A minibinder on the surface of a SnoaL-like protein

The surface covered by this binder, on a SnoaL-like protein from Geodermatophilus, consists of a short stretch of helix, the loops beside it and a few strand residues. It offers small side chains, exposed backbone and hydrophobic patches bordered by acidic groups. The binder is a helical miniprotein of 90 residues. All structures and outcomes described here are computed, and none has been tested by experiment.

Target sequence: MTVSEQHDPVAAYGAAWLATDEQDRRALLARAWAPDGVYCDPLDLVTGREALAAHIAATQASLAGGRVEVTGEPTRHHDSALFHWRITDASGATVLTGLDVVQFDDAGRIRRLTGFFDDAPAAS

Starting binder sequence: SDEEIRREIRRLIRELREKFSDMPGVLERAVELIRRLFSLHAQEALLRKMLTMGEEEFRELAEELERAARGSPRERLRISINIVKKYLGV

Predicted structure:
């Protein structure tokens, strides 16, 4: 993935969720994420690039071969964007979906992400 | 490689069977759940950590694994992530 423009931090963020190499993930977050950026979803709240990298790694460890992927195109205006995501298991079946709302800093990096999960289908 | 990790996992399970020989049902269930819930690398790391656990800590992990397995997809993910952070130091 090539990140050559300031308005593409969402692509770099999504790539960080797909990266398996710690140095690659760290480099992607340095492009996408403010140094003191806050990640907040229903499961956790973490601050800074190092804490986010650790959270991504712990999430990847807990997916048993699944993936977290940004889906579709982000909707953007001013210093905000909204994008959807999907978590799939190793077979490719969808486990969870949701959306994130992000706010950028003056350098164009994400300084705050607030995530929301869609409701699950009926229980088994 | 994946095959090297799988060999190490098999070795760790053999050692754990000796260590927890008085709790074989709990151990076999925990191993089953770990295989179901975690990536291959995390399975190895958790099993290796289990070799350092006493009986009480192991029973606590086993209960956490059961709670994850019973949960909705959201709860399973929440609990599984917390297991990784708690036992693997992230």
């Amino acid at each position: 993935m090539t990140v050559s423009e300031q308005h593409d931090p969402v692509a770099a963020y999504g790539a960080a969720w797909l990266a398996t190499d710690e140095q690659d993930r760290r480099a992607l977050l340095a492009r996408a994420w403010a140094p003191d950026g806050v990640y907040c979803d229903p499961l956790d709240l973490v601050t800074g690039r190092e804490a986010l990298a650790a959270h991504i790694a712990a999430t990847q460890a807990s997916l048993a071969g699944g993936r977290v992927e940004v889906t579709g195109e982000p909707t953007r205006h001013h210093d905000s964007a909204l994008f959807h995501w999907r978590i799939t298991d190793a077979s490719g079946a969808t486990v969870l979906t949701g959306l994130d709302v992000v706010q950028f800093d003056d350098a164009g990096r994400i300084r705050r992400l607030t995530g929301f999960f869609d409701d699950a289908p009926a229980a088994s | 490689s994946d095959e090297e990790i799988r060999r190490e996992i098999r070795r760790l399970i053999r050692e754990l069977r000796e260590k927890f020989s008085d709790m074989p049902g709990v151990l076999e269930r925990a191993v089953e759940l770990i295989r179901r819930l975690f990536s291959l690398h995390a399975q190895e790391a958790l099993l290796r950590k289990m070799l350092t656990m006493g009986e009480e800590e192991f029973r606590e992990l086993a209960e956490e694994l059961e709670r994850a397995a019973r949960g909705s997809p959201r709860e399973r993910l929440r609990i599984s992530i917390n297991i990784v952070k708690k036992y693997l130091g992230v």

At the outset, the binder's fifth helix supplies most of the contacts. Its Pro73 and Arg74 rest on the target's Leu96 and Phe117, respectively, and its Leu77 and Arg78 on the target's Leu43. Further along, binder residues Ser80, Ile81, Val84 and Lys85 follow the target helix from His55 to Ser62, and Lys85 also forms a salt bridge with the target's Asp44. The binder's Phe38, Ser39 and Ala42 gather around the end of that target helix, at Ala61 and Ser62. Each variant is made from the best design so far, the incumbent, and compared with it.

Given V90M, binding is expected to improve. Valine, in the loop at the binder's C-terminus, only grazes the target's Ala54 and Ala58, whereas methionine lies against Ala57 and Ala58. Alanines present a low, nonpolar surface, which the longer, more flexible side chain probably covers better. The binder's Arg74 also gains a hydrogen bond to the backbone of the target's Asp118. This variant becomes the incumbent.

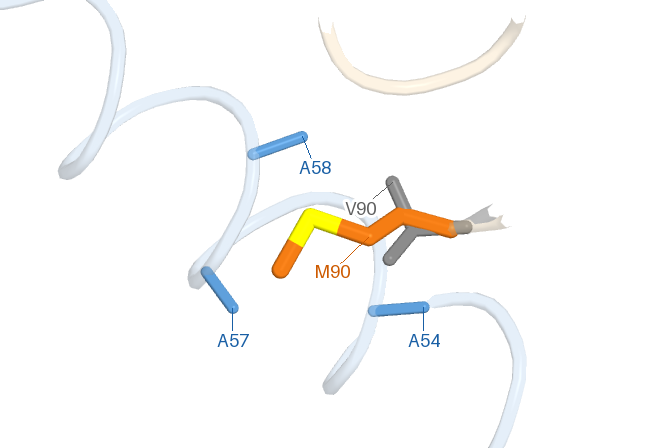
V90M beside Ala54, Ala57 and Ala58, with the old side chain in gray, the new one in orange and target residues in blue. Only one of the repeated predictions is pictured each time, with dashes for its possible hydrogen bonds; the description keeps to bonds found in a majority of the models.

Engineered into the incumbent, the L77I mutation is predicted to loosen binding greatly. Leucine in the fifth helix packs against the target's Leu43, but isoleucine meets Leu63 and Ile87 instead. The binder's Pro73 also loses the target's Leu96, and its Ile81 loses Ala58. The two side chains are isomers, so shape is the likely cause: isoleucine branches next to the backbone and fills a different space. Leu77 stays.

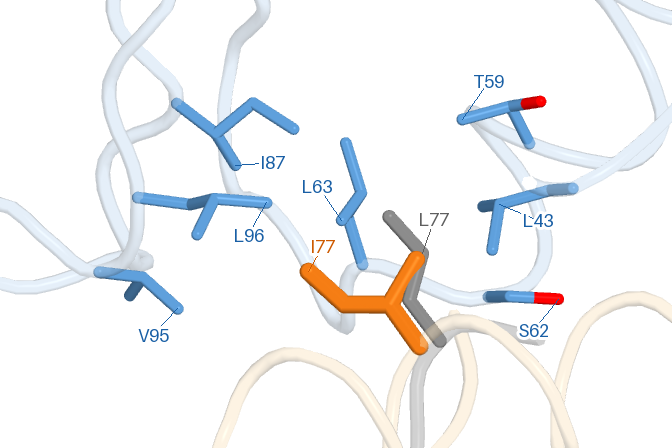
L77I among the target's Leu43, Leu63 and Ile87.

The computed verdict on A42L is sharply reduced binding. Alanine in the binder's third helix sits against the target's Ala61, and with leucine there the complex cannot be placed reliably. A contact made by a lone methyl group implies close approach, so there may be no room for more. Ala42 is retained.

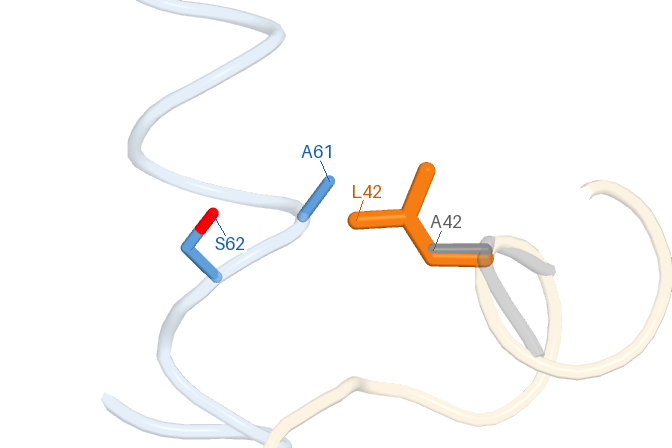
A42L near the target's Ala61 and Ser62, with the variant overlaid on the earlier pose.

Swap in R78V and the binder is modelled as much weaker. Arginine in the fifth helix lies on the target's Leu43, while the valine variant has no dependable docking arrangement. Although charged at its tip, arginine has a long hydrocarbon stem that can cover a hydrophobic group. Valine may lack the reach, and it also favors helices less. The mutation is discarded.

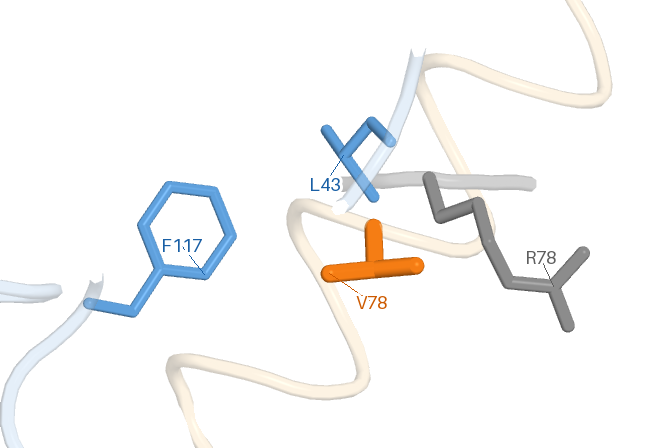
R78V beside the target's Leu43 and Phe117.

Carrying R74Q, the binder forms a predicted interaction stronger than the incumbent's. Arginine, early in the fifth helix, touches the target's Phe117 and hydrogen-bonds to the Asp118 backbone. Glutamine gives up that bond but packs against both Leu96 and Phe117. In this design, the added packing may outweigh the lost polar contact. Gln74 is carried forward.

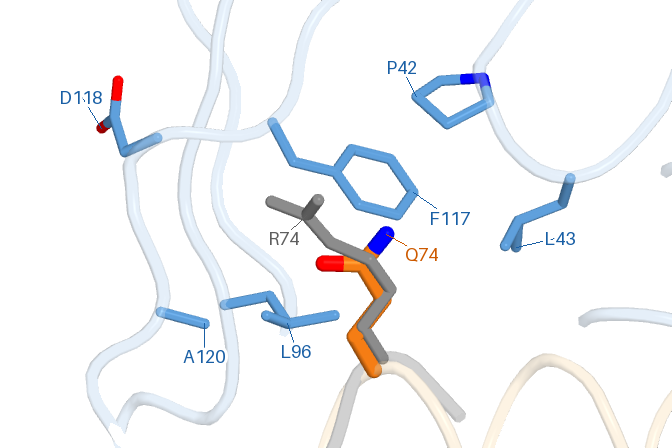
R74Q with the target's Leu96, Phe117 and Asp118.

For L37A, the predicted outcome is a loss of affinity. Leucine and alanine at this position in the second helix both merely brush the target from Ala61 to Ala64, so direct contacts do not explain the result. The binder's Pro73 does lose the target's Leu96, hinting that Leu37 supports the binder's own structure. The incumbent stands.

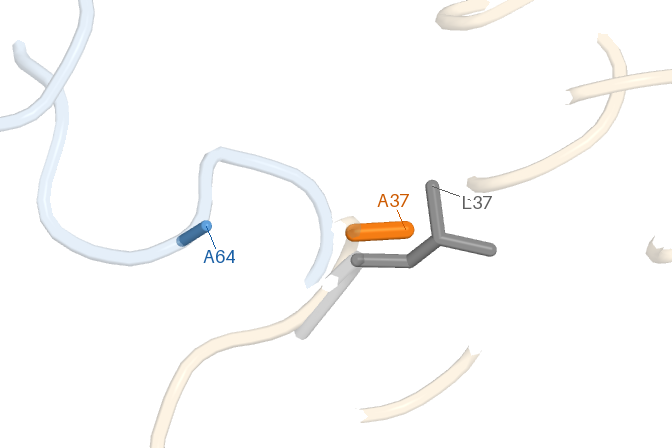
L37A near the target's Ala64.

Given P73L, the expectation is diminished binding. Leucine touches the same target residues as proline, Val95 and Leu96. Elsewhere the binder's Ser80 gains a hydrogen bond to the target's Ser62, while its Phe38 loses contact with that serine. The exchange gives no clear explanation, though proline's rigidity may help set the start of the fifth helix. Pro73 remains.

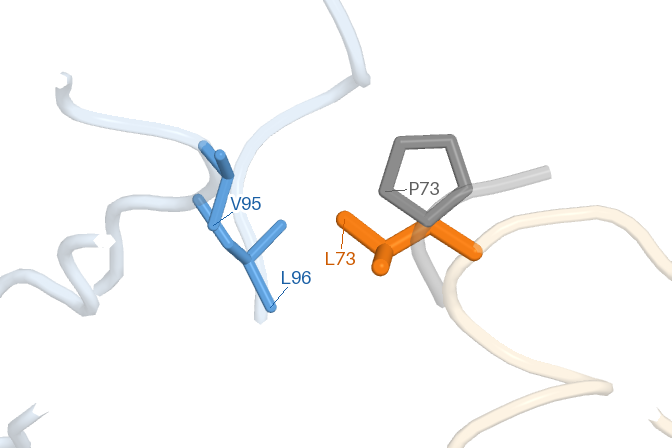
P73L against the target's Val95 and Leu96.

Introduced into the incumbent, L77V loosens predicted binding substantially. Valine gives up leucine's contact with the target's Leu43 and only skims Leu63 and Val95, and the binder's Pro73 again parts from the target's Leu96. Both β-branched replacements thus miss Leu43, which suggests that the site needs leucine's particular shape. The variant is set aside.

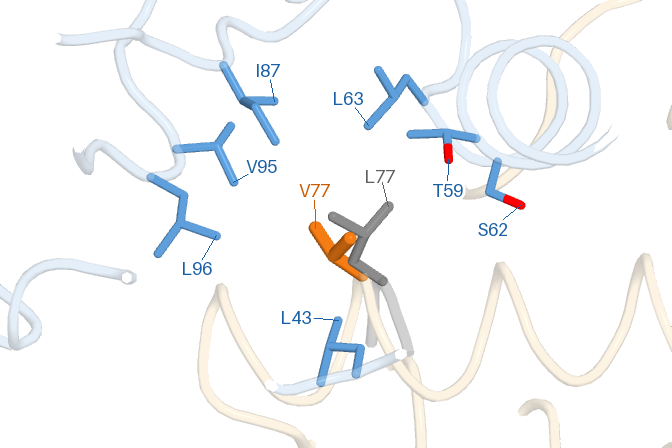
L77V among the target's Leu43, Leu63 and Val95.

The predicted verdict on K85V is a large reduction in binding. Lysine, late in the fifth helix, forms a salt bridge with the target's Asp44, hydrogen-bonds to His55 and packs against His55 and Ala58. With valine, no trustworthy complex emerges. A short, uncharged side chain can make neither polar interaction, which plausibly accounts for the loss. Lys85 is kept.

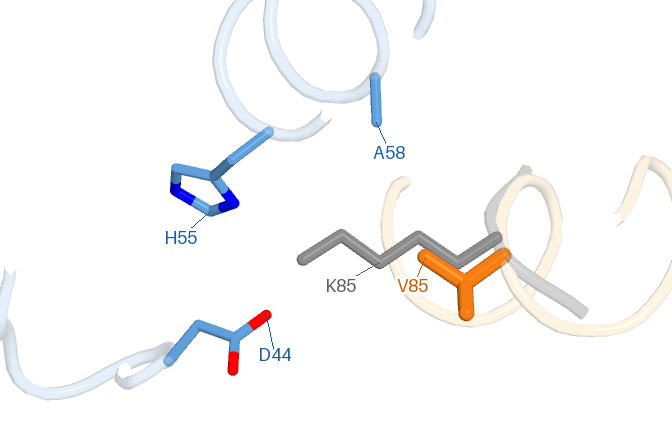
K85V near the target's Asp44, His55 and Ala58, with the variant overlaid on the earlier pose.

Put in I81Y and the binder is expected to end up far weaker. Isoleucine, in the middle of the binding helix, packs against the target's Ala58 and Thr59, and its backbone hydrogen-bonds to Ser62. The tyrosine variant's placement is uncertain. Its broad, rigid ring may not fit where the two helices meet. The incumbent is unchanged.

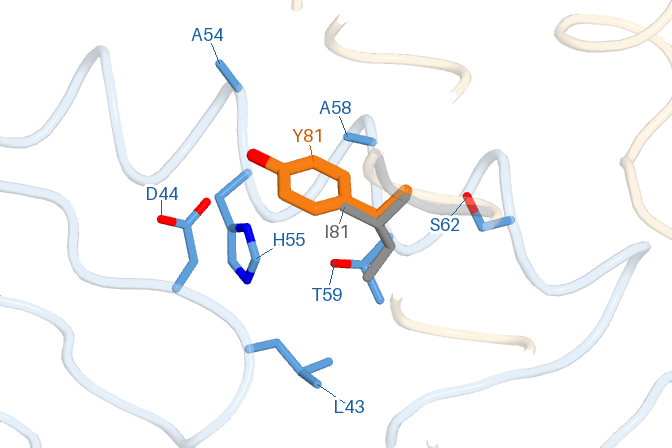
I81Y near the target's Ala58, Thr59 and Ser62, with the variant overlaid on the earlier pose.

Carrying S80H, the binder makes a weaker computed interaction than the incumbent does. Serine in the fifth helix hydrogen-bonds through its backbone to the target's Ser62. With histidine the binder docks differently, and the ring packs against the target's Phe117 and Asp119 and hydrogen-bonds to the latter. The original arrangement may have room only for a small residue here. Ser80 stays.

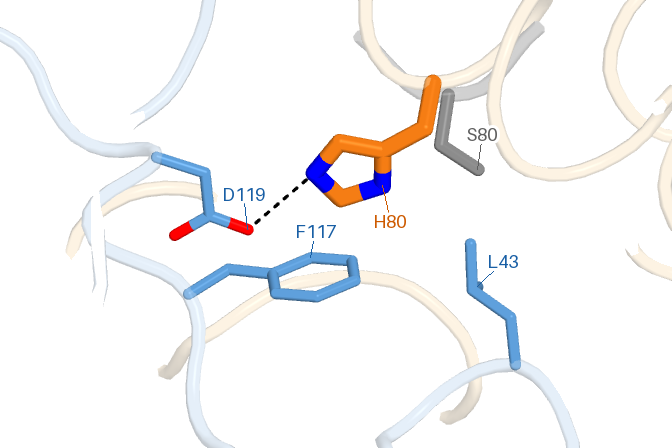
S80H with the target's Phe117 and Asp119, the earlier binder overlaid on the variant's pose.

For I81K, the prediction is a gain of affinity. Lysine gives up isoleucine's contact with the target's Ala58 but keeps the packing on Thr59 and the backbone bond to Ser62. It adds a hydrogen bond to Thr59 and a salt bridge with Asp44. The binder's Met90 gains the target's Ala61, while its Phe38, Pro73 and Val84 lose Ser62, Leu96 and Ala58, respectively. Unlike tyrosine, lysine is slender and flexible, and delivering a positive charge to Asp44 seems to repay the lost packing. This variant is the new incumbent.

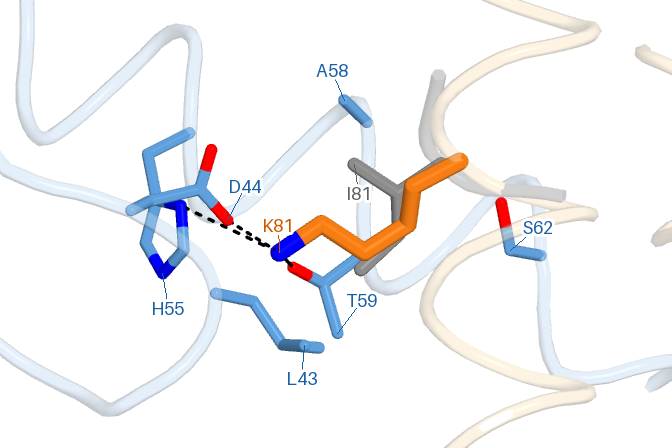
I81K with the target's Asp44, Thr59 and Ser62.

Given S39A, predicted binding is essentially unaltered. Either residue in this binder loop packs against the target's Ala61 and shares a backbone-to-backbone hydrogen bond with it, so the serine hydroxyl appears dispensable. New contacts from the binder's Phe38 and His41 to the target's Ser62 and Ala61, respectively, bring no evident benefit. The incumbent keeps Ser39.

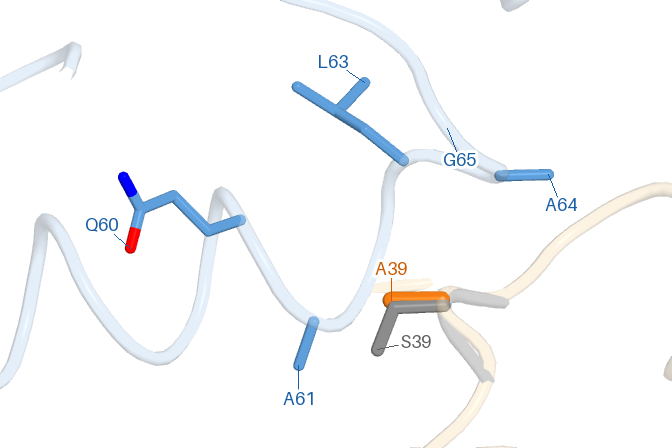
S39A beside the target's Gln60, Ala61 and Leu63.

Engineered together into the incumbent, R35E, S39A and Q74R tighten the modelled binding. Binder position 35, in the second helix, hardly reaches the target's Ala64 with either charge, and Ala39 keeps serine's contacts. Gln74 by now touches only the target's Phe117, whereas the restored arginine packs against Pro42, Phe117 and Asp119 and forms a salt bridge with Asp119. That bridge, absent when arginine last held the position, is an attractive explanation. However, S39A alone was neutral and the other two mutations are not separated, so none can claim the credit. All three are carried forward.

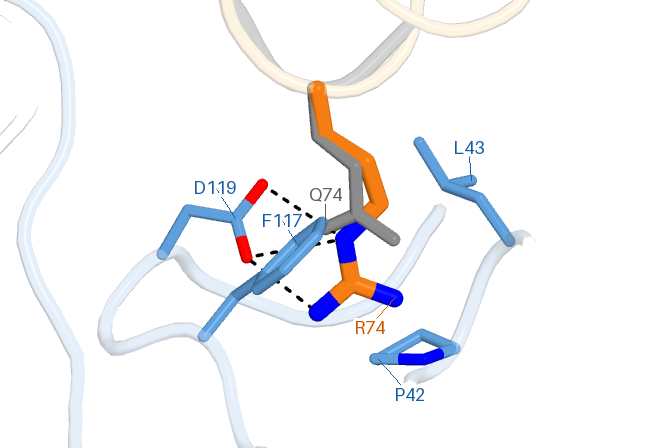
Q74R with the target's Pro42, Phe117 and Asp119.

The computed verdict on E35L, L37I and L77V in combination is greatly reduced binding. Beforehand, the binder's Glu35 and Leu37 only skirt the target near Ala64, while its Leu77 packs against the target's Leu43. Afterwards, no reliable arrangement is found. L77V was very costly alone in an earlier design and may suffice here, leaving the effects of its companions unknown. None is adopted.

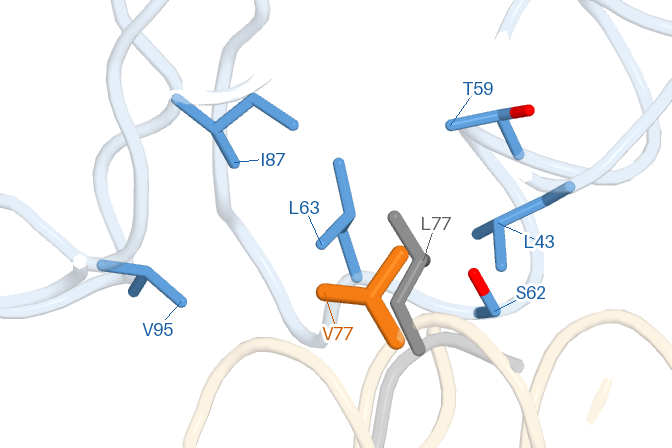
L77V beside the target's Leu43, Ser62 and Leu63.

Swap in L37F, R74M and K81T and the binder is predicted to be much weaker. It docks in another orientation, and Phe37 makes no consistent target contact where leucine had glancing ones. Met74 moves to the target's Leu63, Asp89 and Val95, while Thr81 moves to Leu96 and Phe117. The salt bridges from these two positions to the target's Asp119 and Asp44 are gone, a plausible cause, although the mutations cannot be judged separately. The incumbent holds.

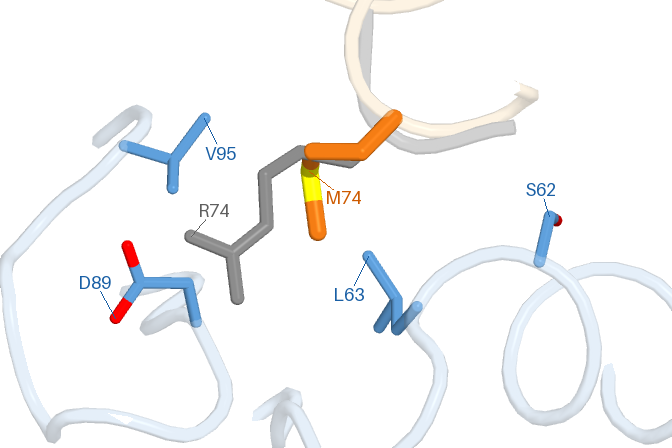
R74M with the target's Leu63, Asp89 and Val95, the earlier binder overlaid on the variant's pose.

The best design overall differs from the start by R35E, S39A, I81K and V90M, with position 74 back at arginine. Its interface is modelled with confidence, and its predicted binding is far better than the starting design's.

Final binder sequence: SDEEIRREIRRLIRELREKFSDMPGVLERAVELIERLFALHAQEALLRKMLTMGEEEFRELAEELERAARGSPRERLRISKNIVKKYLGM

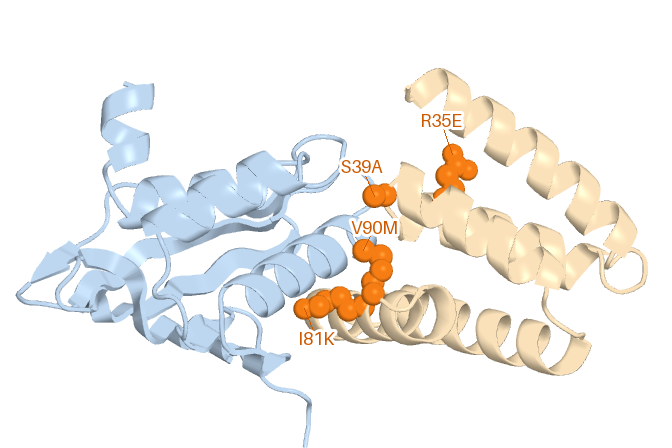
The final complex, with the target in pale blue, the binder in pale orange and side chains that differ from the start as orange spheres.

On this target, the predictions favor a binder helix that combines closely fitted packing with long, positively charged side chains. Lysines at binder positions 81 and 85 pair with the target's Asp44, while Leu77 and the long Arg78 cover the target's Leu43. Binder position 74 suits a long polar residue over the target's Phe117, with the choice depending on context: glutamine is preferred in an earlier design, while arginine reaches Asp119 in the final one.

The alanine-rich target helix is best met by methionine at binder position 90, alongside Val84, with alanine at 42 and serine or alanine at 39 to approach the target's Ala61. The binder's Pro73, Ser80 and Leu37 are worth keeping, even though the last scarcely meets the target. The predictions disfavor β-branched residues at binder position 77, valine at 78 or 85, added bulk at 42 or 80, and tyrosine at 81.